# A helical minibinder against 6-O-methylguanine-DNA methyltransferase

A tryptophan, set in a loop just ahead of a run of acidic residues, is the most distinctive residue of this site on 6-O-methylguanine-DNA methyltransferase. The rest of the site is largely helical, with leucines and an isoleucine among polar and charged side chains. The binder was a 92-residue miniprotein that met it with two helices. All structures and effects described here were computed, not measured.

Target sequence, possibly one domain of the protein: MTSKSEESKIFQHSVYETVKLIPSGHISTYGHIALLLGKPGNSRQVGQILKLLHFKPTATVEQDSSSAYDYGSVPWWRVINSQGKISERGIPEMQRQRELLISEGVLVSDDGRFKVLNMRDVGWFEDDVEVKEEEEEH

Starting binder: RRRRRRSRSRRRRRRRRARLIVKIFRRIMASFLEEIREASESGDEEARRSIIESARLQARYMKFLVRRNGSERGEEMIDERYREFLEAARRL

Here is the predicted structure of the unmutated complex.
């Protein structure tokens, strides 16, 4: 047990809350989230953190294991890899993420590549998209 | 001249990034307040104390991030939001 364990929990919570800011119909990447949170070399860690939510349907949240944090509210499917594709894993899981994205207006190829086709329109990258928070006018 | 234009663009991105980090921090503090409310309702003082310590560590971490982006205003906002969190938590 070390301060490293506390750092992991801090980072994990930061990732979840960052992803919750991604609006419906928009996407970001593991690398961008890692960069935003000061760990540009840790995109794999971001992916692992979000993967924990990949197969947690609402029914799982209803288990008797009480948790104060609402993991079901984290839109994990809105994060893809730096190549603009749904990350490689089992095809059923990739298809599920594709369907979630399509239902929100994100165009994902149907040629087995799982590539986002309208990245310029749906990308959520704080450096290039300044309108997402209804920034205060000056 | 061309360097100045890229420098201004980089500074603008850092400012936007710092604002986003502050927004993320506000959400984390709100999330912790919900956890504290639940801990208080169940009388779990150990959980309550642990959440408050996590909030302190989060504030230190987020303040570091905004400082790396050169935002003195962002650091002040982190301190303000953390102070507000502590006051709200005390009431729960």
């Amino acid at each position: 047990m070390t301060s490293k364990s506390e750092e992991s929990k801090i980072f994990q919570h930061s990732v979840y809350e960052t992803v919750k800011l991604i609006p419906s119909g928009h996407i970001s990447t593991y690398g961008h989230i890692a960069l935003l949170l000061g760990k540009p070399g840790n995109s794999r860690q971001v992916g692992q953190i979000l993967k924990l939510l990949h197969f947690k349907p609402t029914a799982t949240v209803e288990q008797d294991s009480s948790s104060a944090y609402d993991y079901g509210s984290v839109p994990w499917w809105r994060v893809i890899n730096s190549q603009g594709k749904i990350s490689e894993r089992g095809i059923p899981e990739m298809q599920r993420q594709r369907e979630l994205l399509i239902s929100e207006g994100v165009l994902v190829s149907d040629d087995g590549r799982f590539k986002v086709l309208n990245m310029r329109d749906v990308g959520w990258f704080e450096d290039d998209v300044e309108v997402k928070e209804e920034e205060e006018e000056h | 001249r061309r360097r100045r234009r890229r420098s201004r663009s980089r500074r603008r991105r850092r400012r936007r990034r710092a604002r986003l980090i502050v927004k993320i921090f506000r959400r984390i503090m709100a999330s912790f307040l919900e956890e504290i409310r639940e801990a208080s309702e169940s009388g779990d003082e150990e959980a309550r104390r642990s959440i408050i310590e996590s909030a302190r560590l989060q504030a230190r971490y987020m303040k570091f991030l905004v400082r790396r982006n050169g935002s003195e205003r962002g650091e002040e906002m982190i301190d303000e939001r953390y102070r507000e969190f502590l006051e709200a938590a005390r009431r729960l």

In the starting model, the binder's first helix ran past the target's Trp124, Leu36, Leu21, Glu17 and His13, while its second lay against Glu6, Ile10, Ser14 and Leu37. Each variant carried one binder mutation and was compared with the current lead, initially the starting design.

## Along the two binder helices

Y61M, in the second helix, had a strongly negative predicted effect. Tyr61 had packed against the target's Ile10 and hydrogen-bonded to the backbone of Leu37, whereas methionine only grazed Leu37. The binder shifted, its Gln58 lost hold of Ile10, and its Leu20 left the target's Glu126. This wider disturbance may have mattered more than the loss of the tyrosine itself.

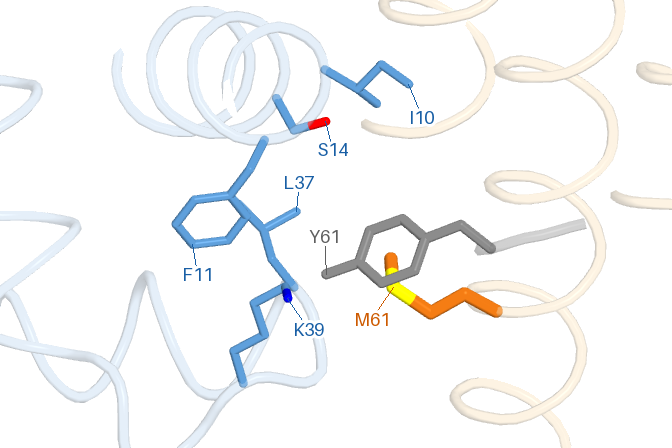
Y61M near Ile10 and Leu37, with the old side chain in gray, the new one in orange and target residues in blue. Dashes in these pictures mark polar contacts in a single prediction; the text goes by what most predictions agree on, which may be fewer bonds.

For R27F, in the first helix, the prediction was also strongly negative. Arg27 had formed a salt bridge with the target's Glu17 and rested on Leu21, despite the like charge of nearby Lys20. With phenylalanine, no reliable binding pose emerged. An aromatic ring cannot supply that charge pairing, which plausibly helped to position the helix.

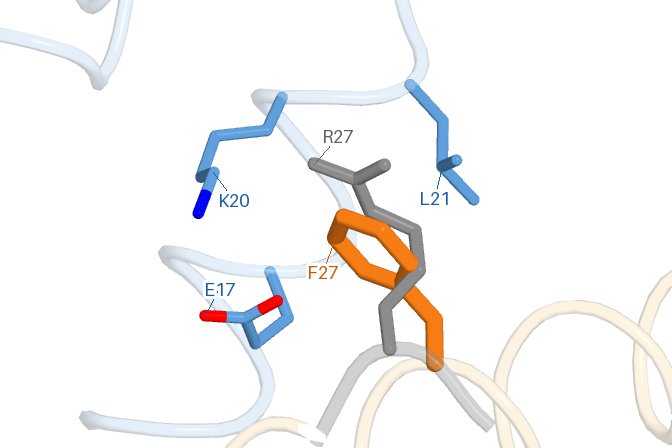
R27F with the target's Glu17, Lys20 and Leu21.

One turn further along, S31K was predicted to be neutral and was not kept. Ser31 had brushed the target's His13, Glu17 and Tyr69, and lysine similarly brushed Glu17 and Asp70 without forming a salt bridge. The pose shifted and the binder's Gln58 lost its hydrogen bond to the Ile10 backbone, at no evident net cost.

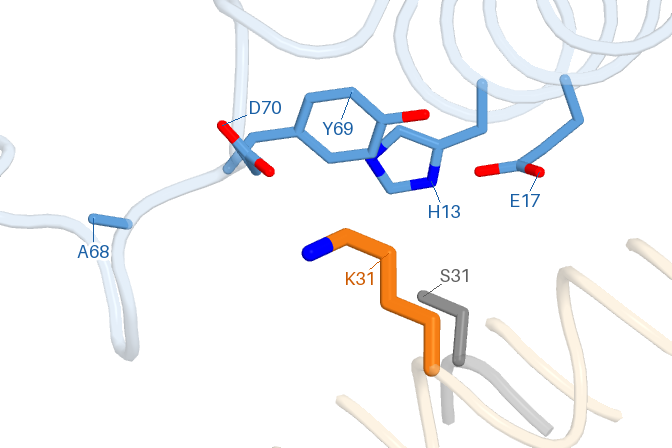
S31K among the target's His13, Glu17, Tyr69 and Asp70.

## The rim at Glu6 and Ala68

The predicted effect of E53R, in the second helix, was positive. Glu53 had made no lasting contact with the target, but arginine formed a salt bridge with Glu6. Reversing the charge beside an acidic residue probably turned an unhelpful side chain into an attractive one. This variant became the current lead.

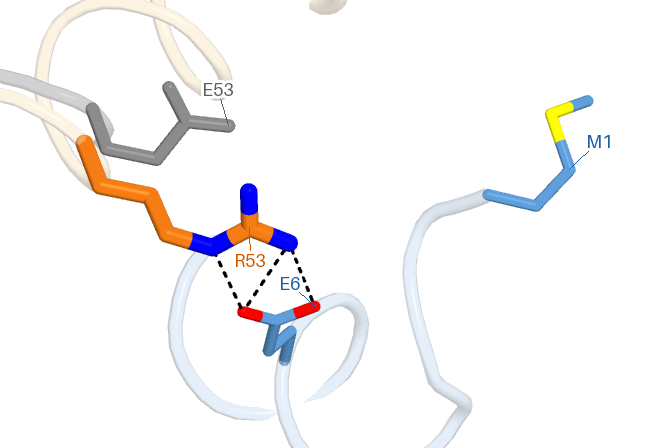
E53R beside the target's Met1 and Glu6.

E38R, late in the first helix, added another positive predicted effect and was carried forward alongside E53R. Glutamate and arginine each made only glancing contact with the target's Ala68, so the contacts did not explain the gain. Because that target loop carries acidic residues, removing a negative charge may have helped.

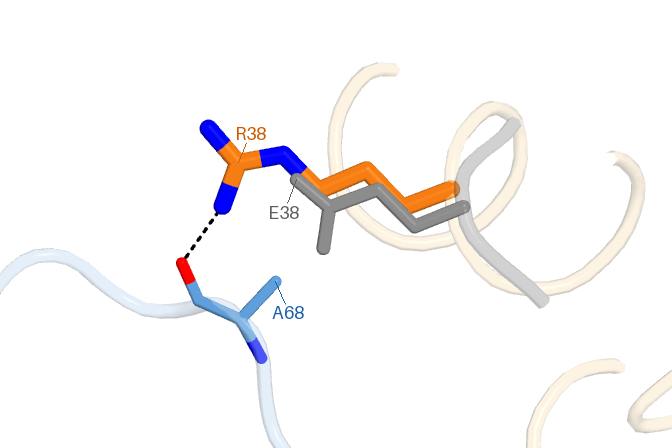
E38R next to the target's Ala68.

## The second helix against Ile10 and Ser14

Q58L produced a strongly negative prediction. The binder's Gln58 had packed on the target's Ile10 while hydrogen-bonding to its backbone and to Ser14. Leucine preserved the packing but could not hydrogen-bond, and the binder's Tyr61 also slipped off Ile10. The position appeared to need a polar tip that a hydrocarbon of similar size could not replace.

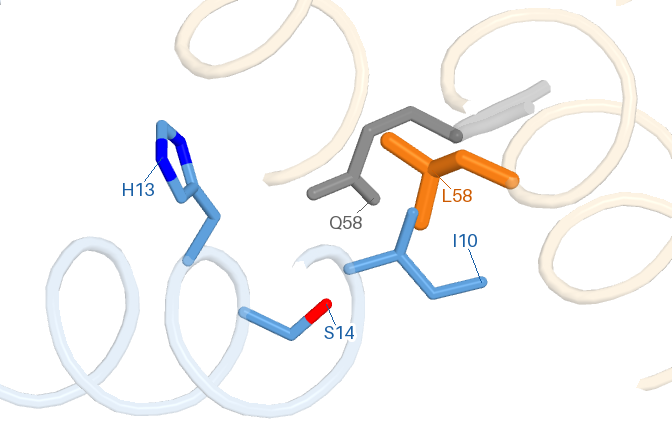
Q58L facing the target's Ile10, His13 and Ser14.

With Y61N, the predicted effect was neutral, and the current lead stood. Asparagine only skimmed the target's Ile10 and lacked the tyrosine's bond to the Leu37 backbone, and the binder's Gln58 lost its bond to Ser14. In possible compensation, binder Arg13 gained a salt bridge with target Asp127, and binder Ser31 a hydrogen bond with target His13. Tyrosine was therefore replaceable, although the local contacts did not show why asparagine fared so much better than methionine.

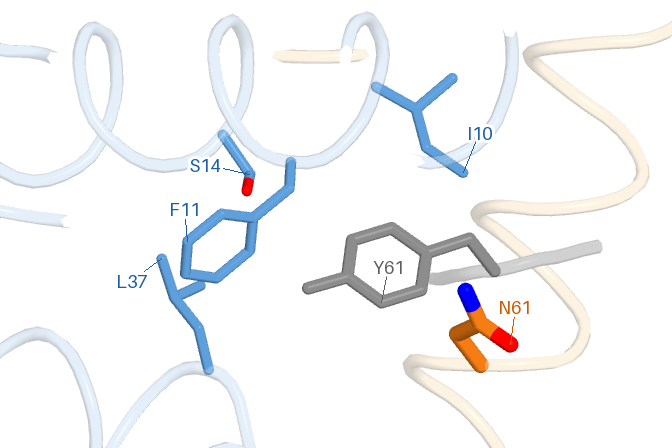
Y61N near the target's Ile10, Ser14 and Leu37.

At the next position, M62S was strongly negative in the prediction. Met62 had only just reached the target's Ser14, and serine made no consistent contact. The pose shifted: binder Leu57 left Glu6 and Ile10, and binder Arg17 left Leu36, though Ser31 gained a bond to His13. For so slight a contact to matter, methionine's bulk may have been supporting the arrangement of the binder's helices.

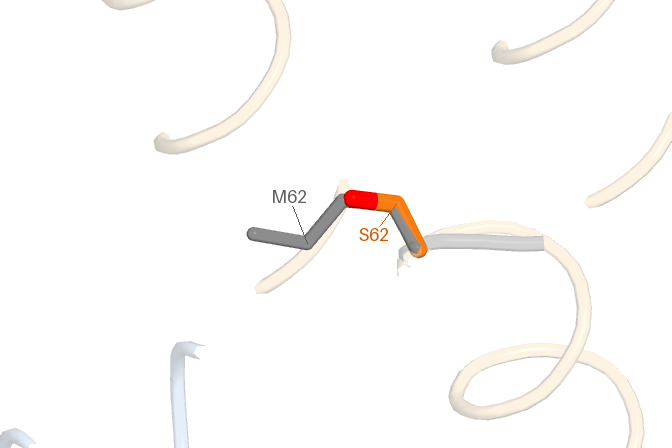
M62S, with the old binder laid onto the new pose and no target residue close enough to be drawn.

M62F gave a neutral predicted effect and was not adopted. Phenylalanine went beyond methionine's light touch to pack against the target's Ser14 and Leu37. The binder's Arg16, Arg27 and Ser31 gained contacts with Glu126, Lys20 and His13, respectively, while Tyr61 lost its packing on Ile10. Together, the serine and phenylalanine variants suggested a need for hydrophobic bulk at position 62, with no reward for extra contact.

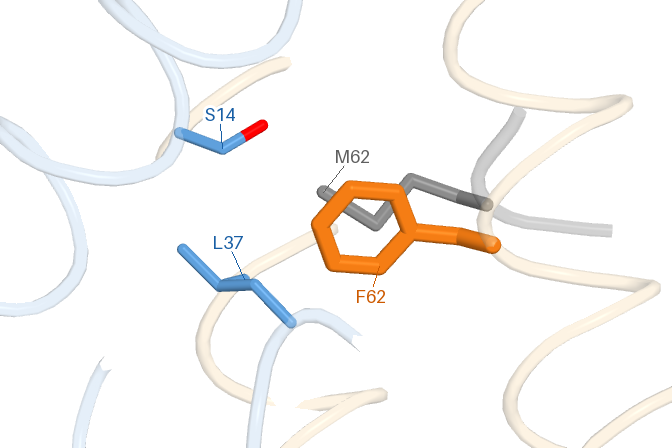
M62F against the target's Ser14 and Leu37.

## The patches around Ile10 and Thr18

A strongly negative predicted effect followed L57W. Leu57, in the binder's second helix, had nestled against the target's Thr2, Glu6 and Ile10, but tryptophan retained only Ile10. The broad, rigid indole probably could not settle where the compact leucine had fitted.

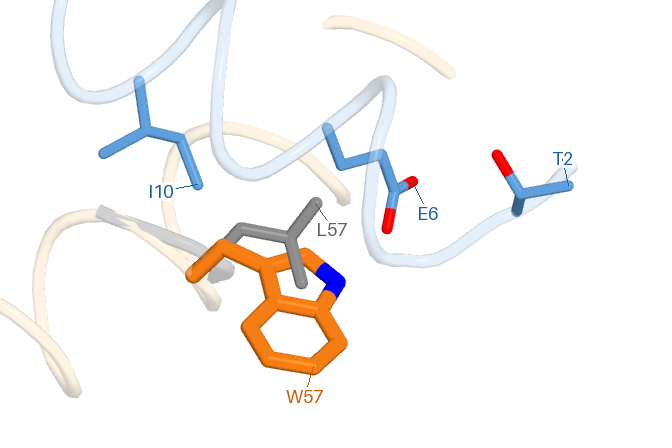
L57W with the target's Thr2, Glu6 and Ile10.

I24N, in the first helix, was likewise predicted to be strongly negative. Ile24 had packed against the target's Thr18 and Leu21. Asparagine hydrogen-bonded to Thr18 instead, and the binder took up a different pose. The new bond was apparently a poor exchange for nonpolar packing.

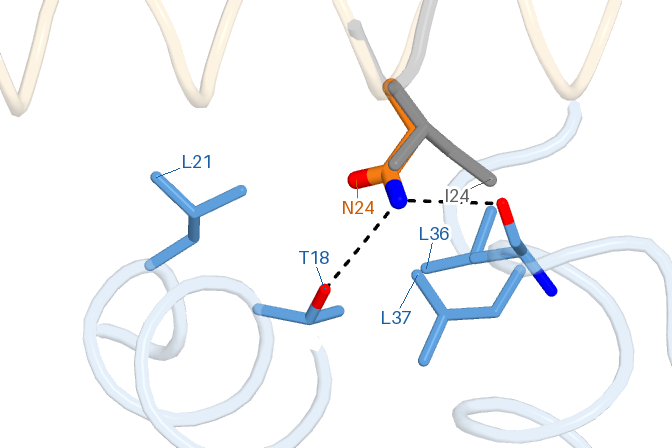
I24N near the target's Thr18 and Leu21, with the old binder laid onto the new pose.

For L57N, the predicted effect was negative, though less severe than with tryptophan. Asparagine also kept the target's Ile10 and gave up Thr2 and Glu6, and the salt bridge from binder Arg53 to Glu6 disappeared. Both replacements thus pointed to the value of leucine's shape in covering this patch.

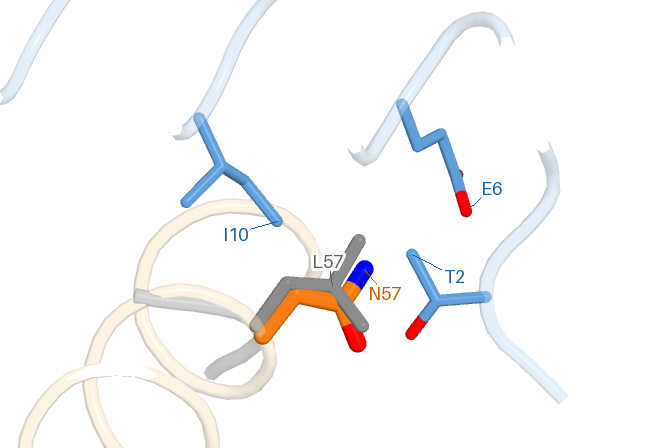
L57N beside the target's Thr2, Glu6 and Ile10.

I24A came out strongly negative in the prediction. Where isoleucine had packed firmly, alanine made only faint contact with the target's Glu17, Thr18 and Leu21. New packing between binder Arg19 and target Glu133 did not make up the difference. Taken with the asparagine result, this implied that position 24 needed both size and nonpolar character.

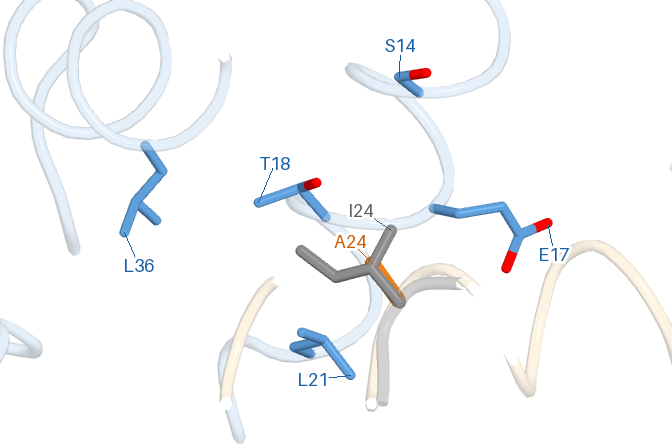
I24A facing the target's Glu17, Thr18 and Leu21.

## The first helix beside the Ala68 loop

The prediction for E35L was negative. The binder's Glu35 had rested against the target's Ala68, whereas leucine packed on His13 in a different overall pose. The hydrophobic side chain may have favored another, less suitable way of seating the helix.

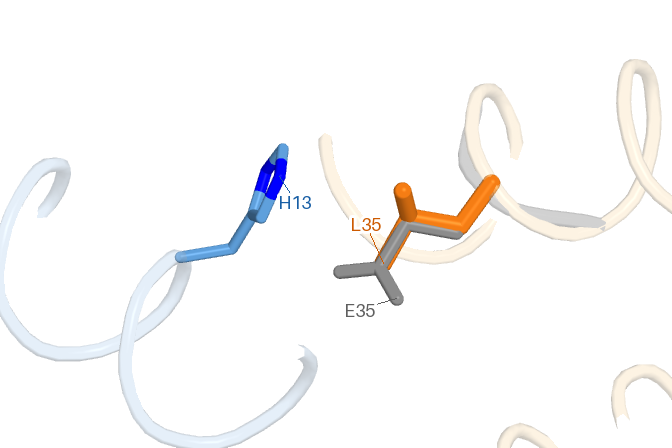
E35L near the target's His13, with the old binder laid onto the new pose.

R38I had a neutral predicted effect, so arginine stayed. Isoleucine packed against the target's Ala68, which arginine had only brushed, and binder Arg27 gained packing on Lys20. Since an uncharged residue served about as well, the earlier gain at position 38 probably owed more to removing glutamate than to adding a positive charge.

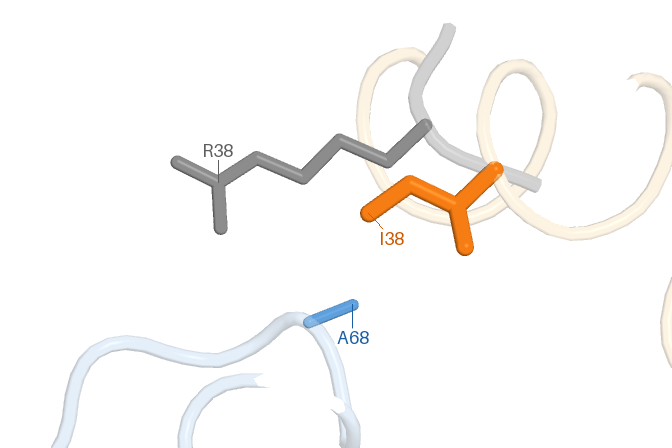
R38I against the target's Ala68.

E35I was negative in its predicted effect. Isoleucine maintained the glutamate's packing on the target's Ala68, and binder Met62 gained packing on Ser14, so the contacts offered no clear cause. With both leucine and isoleucine disfavored, this edge position may have suited a polar side chain, even though glutamate was unhelpful one turn away.

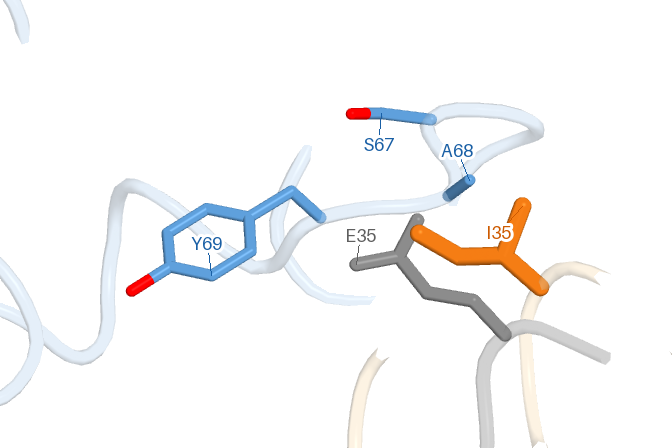
E35I beside the target's Ser67, Ala68 and Tyr69.

## The first helix at Glu17 and Asp127

R27K carried a strongly negative predicted effect. Lysine kept the positive charge and the packing on the target's Leu21, but lost the salt bridge to Glu17. A new bridge from binder Arg13 to target Asp127 did not offset this. As phenylalanine had also been disfavored, the likely requirement was arginine's reach and broad guanidinium group, beyond charge alone.

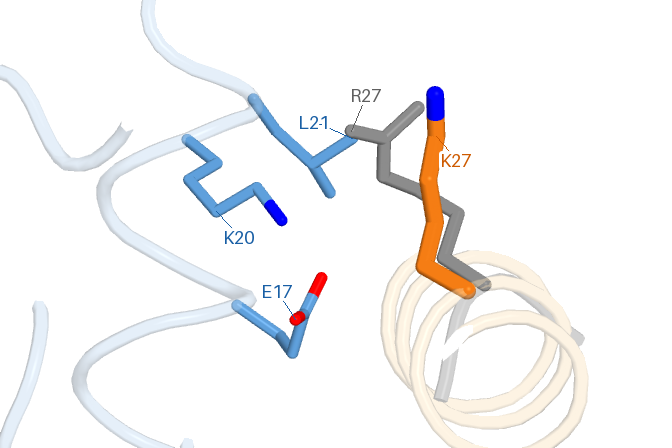
R27K with the target's Glu17, Lys20 and Leu21.

R13L, early in the first helix, was predicted to be neutral and was not retained. Arg13 had only grazed the target's Asp127, while leucine packed against Glu126 and Asp127. The indifference to so large a chemical change suggested that this position contributed little.

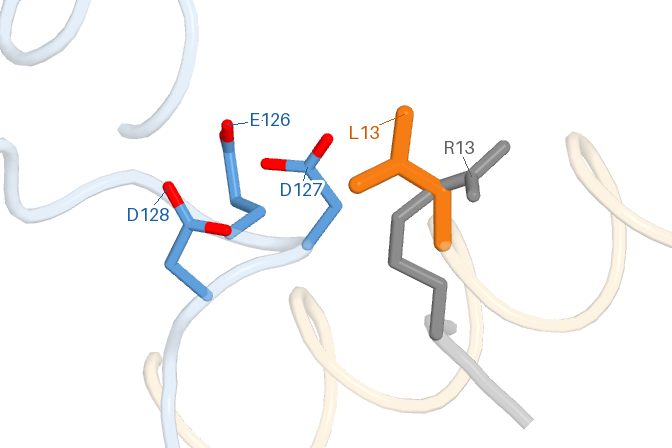
R13L along the target's Glu126, Asp127 and Asp128.

## The interface as a whole

The best design was E38R/E53R. Its predicted effect relative to the starting binder was positive, and its interface was modelled with confidence.

Final binder: RRRRRRSRSRRRRRRRRARLIVKIFRRIMASFLEEIRRASESGDEEARRSIIRSARLQARYMKFLVRRNGSERGEEMIDERYREFLEAARRL

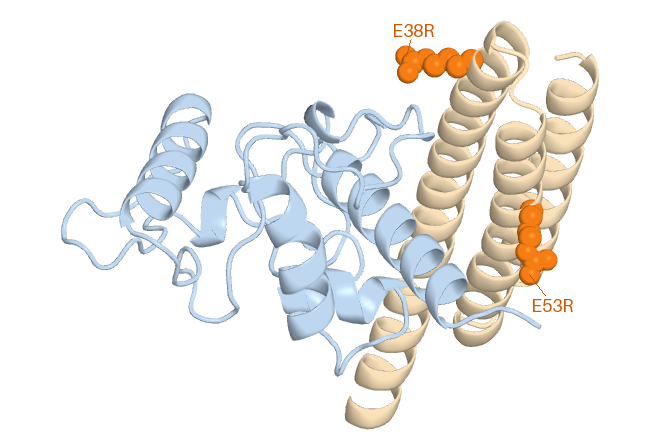
The final complex, with the target in pale blue, the binder in pale orange and the side chains changed by E38R/E53R as orange spheres.

The predictions favored a closely fitted interface carried by binder positions 24, 27, 57 and 58. These called for a sizeable nonpolar residue such as Ile24 against the target's Thr18 and Leu21, an arginine at 27 paired with Glu17, a compact leucine at 57 over Thr2, Glu6 and Ile10, and a hydrogen-bonding glutamine at 58 facing Ser14 and the Ile10 backbone. Position 62 accepted methionine or phenylalanine. The binder's Leu20 and Ile21 covered the target's Leu36, with Leu20 also reaching Trp124, but neither was tested.

At the rim, the predictions favored arginine at 53 beside Glu6, arginine or isoleucine in place of glutamate at 38, and keeping glutamate at 35. Positions 13 and 31 tolerated the changes tried, and position 61 accepted asparagine but not methionine. The choices to avoid were small or polar residues at 24 and 62, lysine or phenylalanine at 27, tryptophan or asparagine at 57, and branched hydrocarbon side chains at 35 and 58.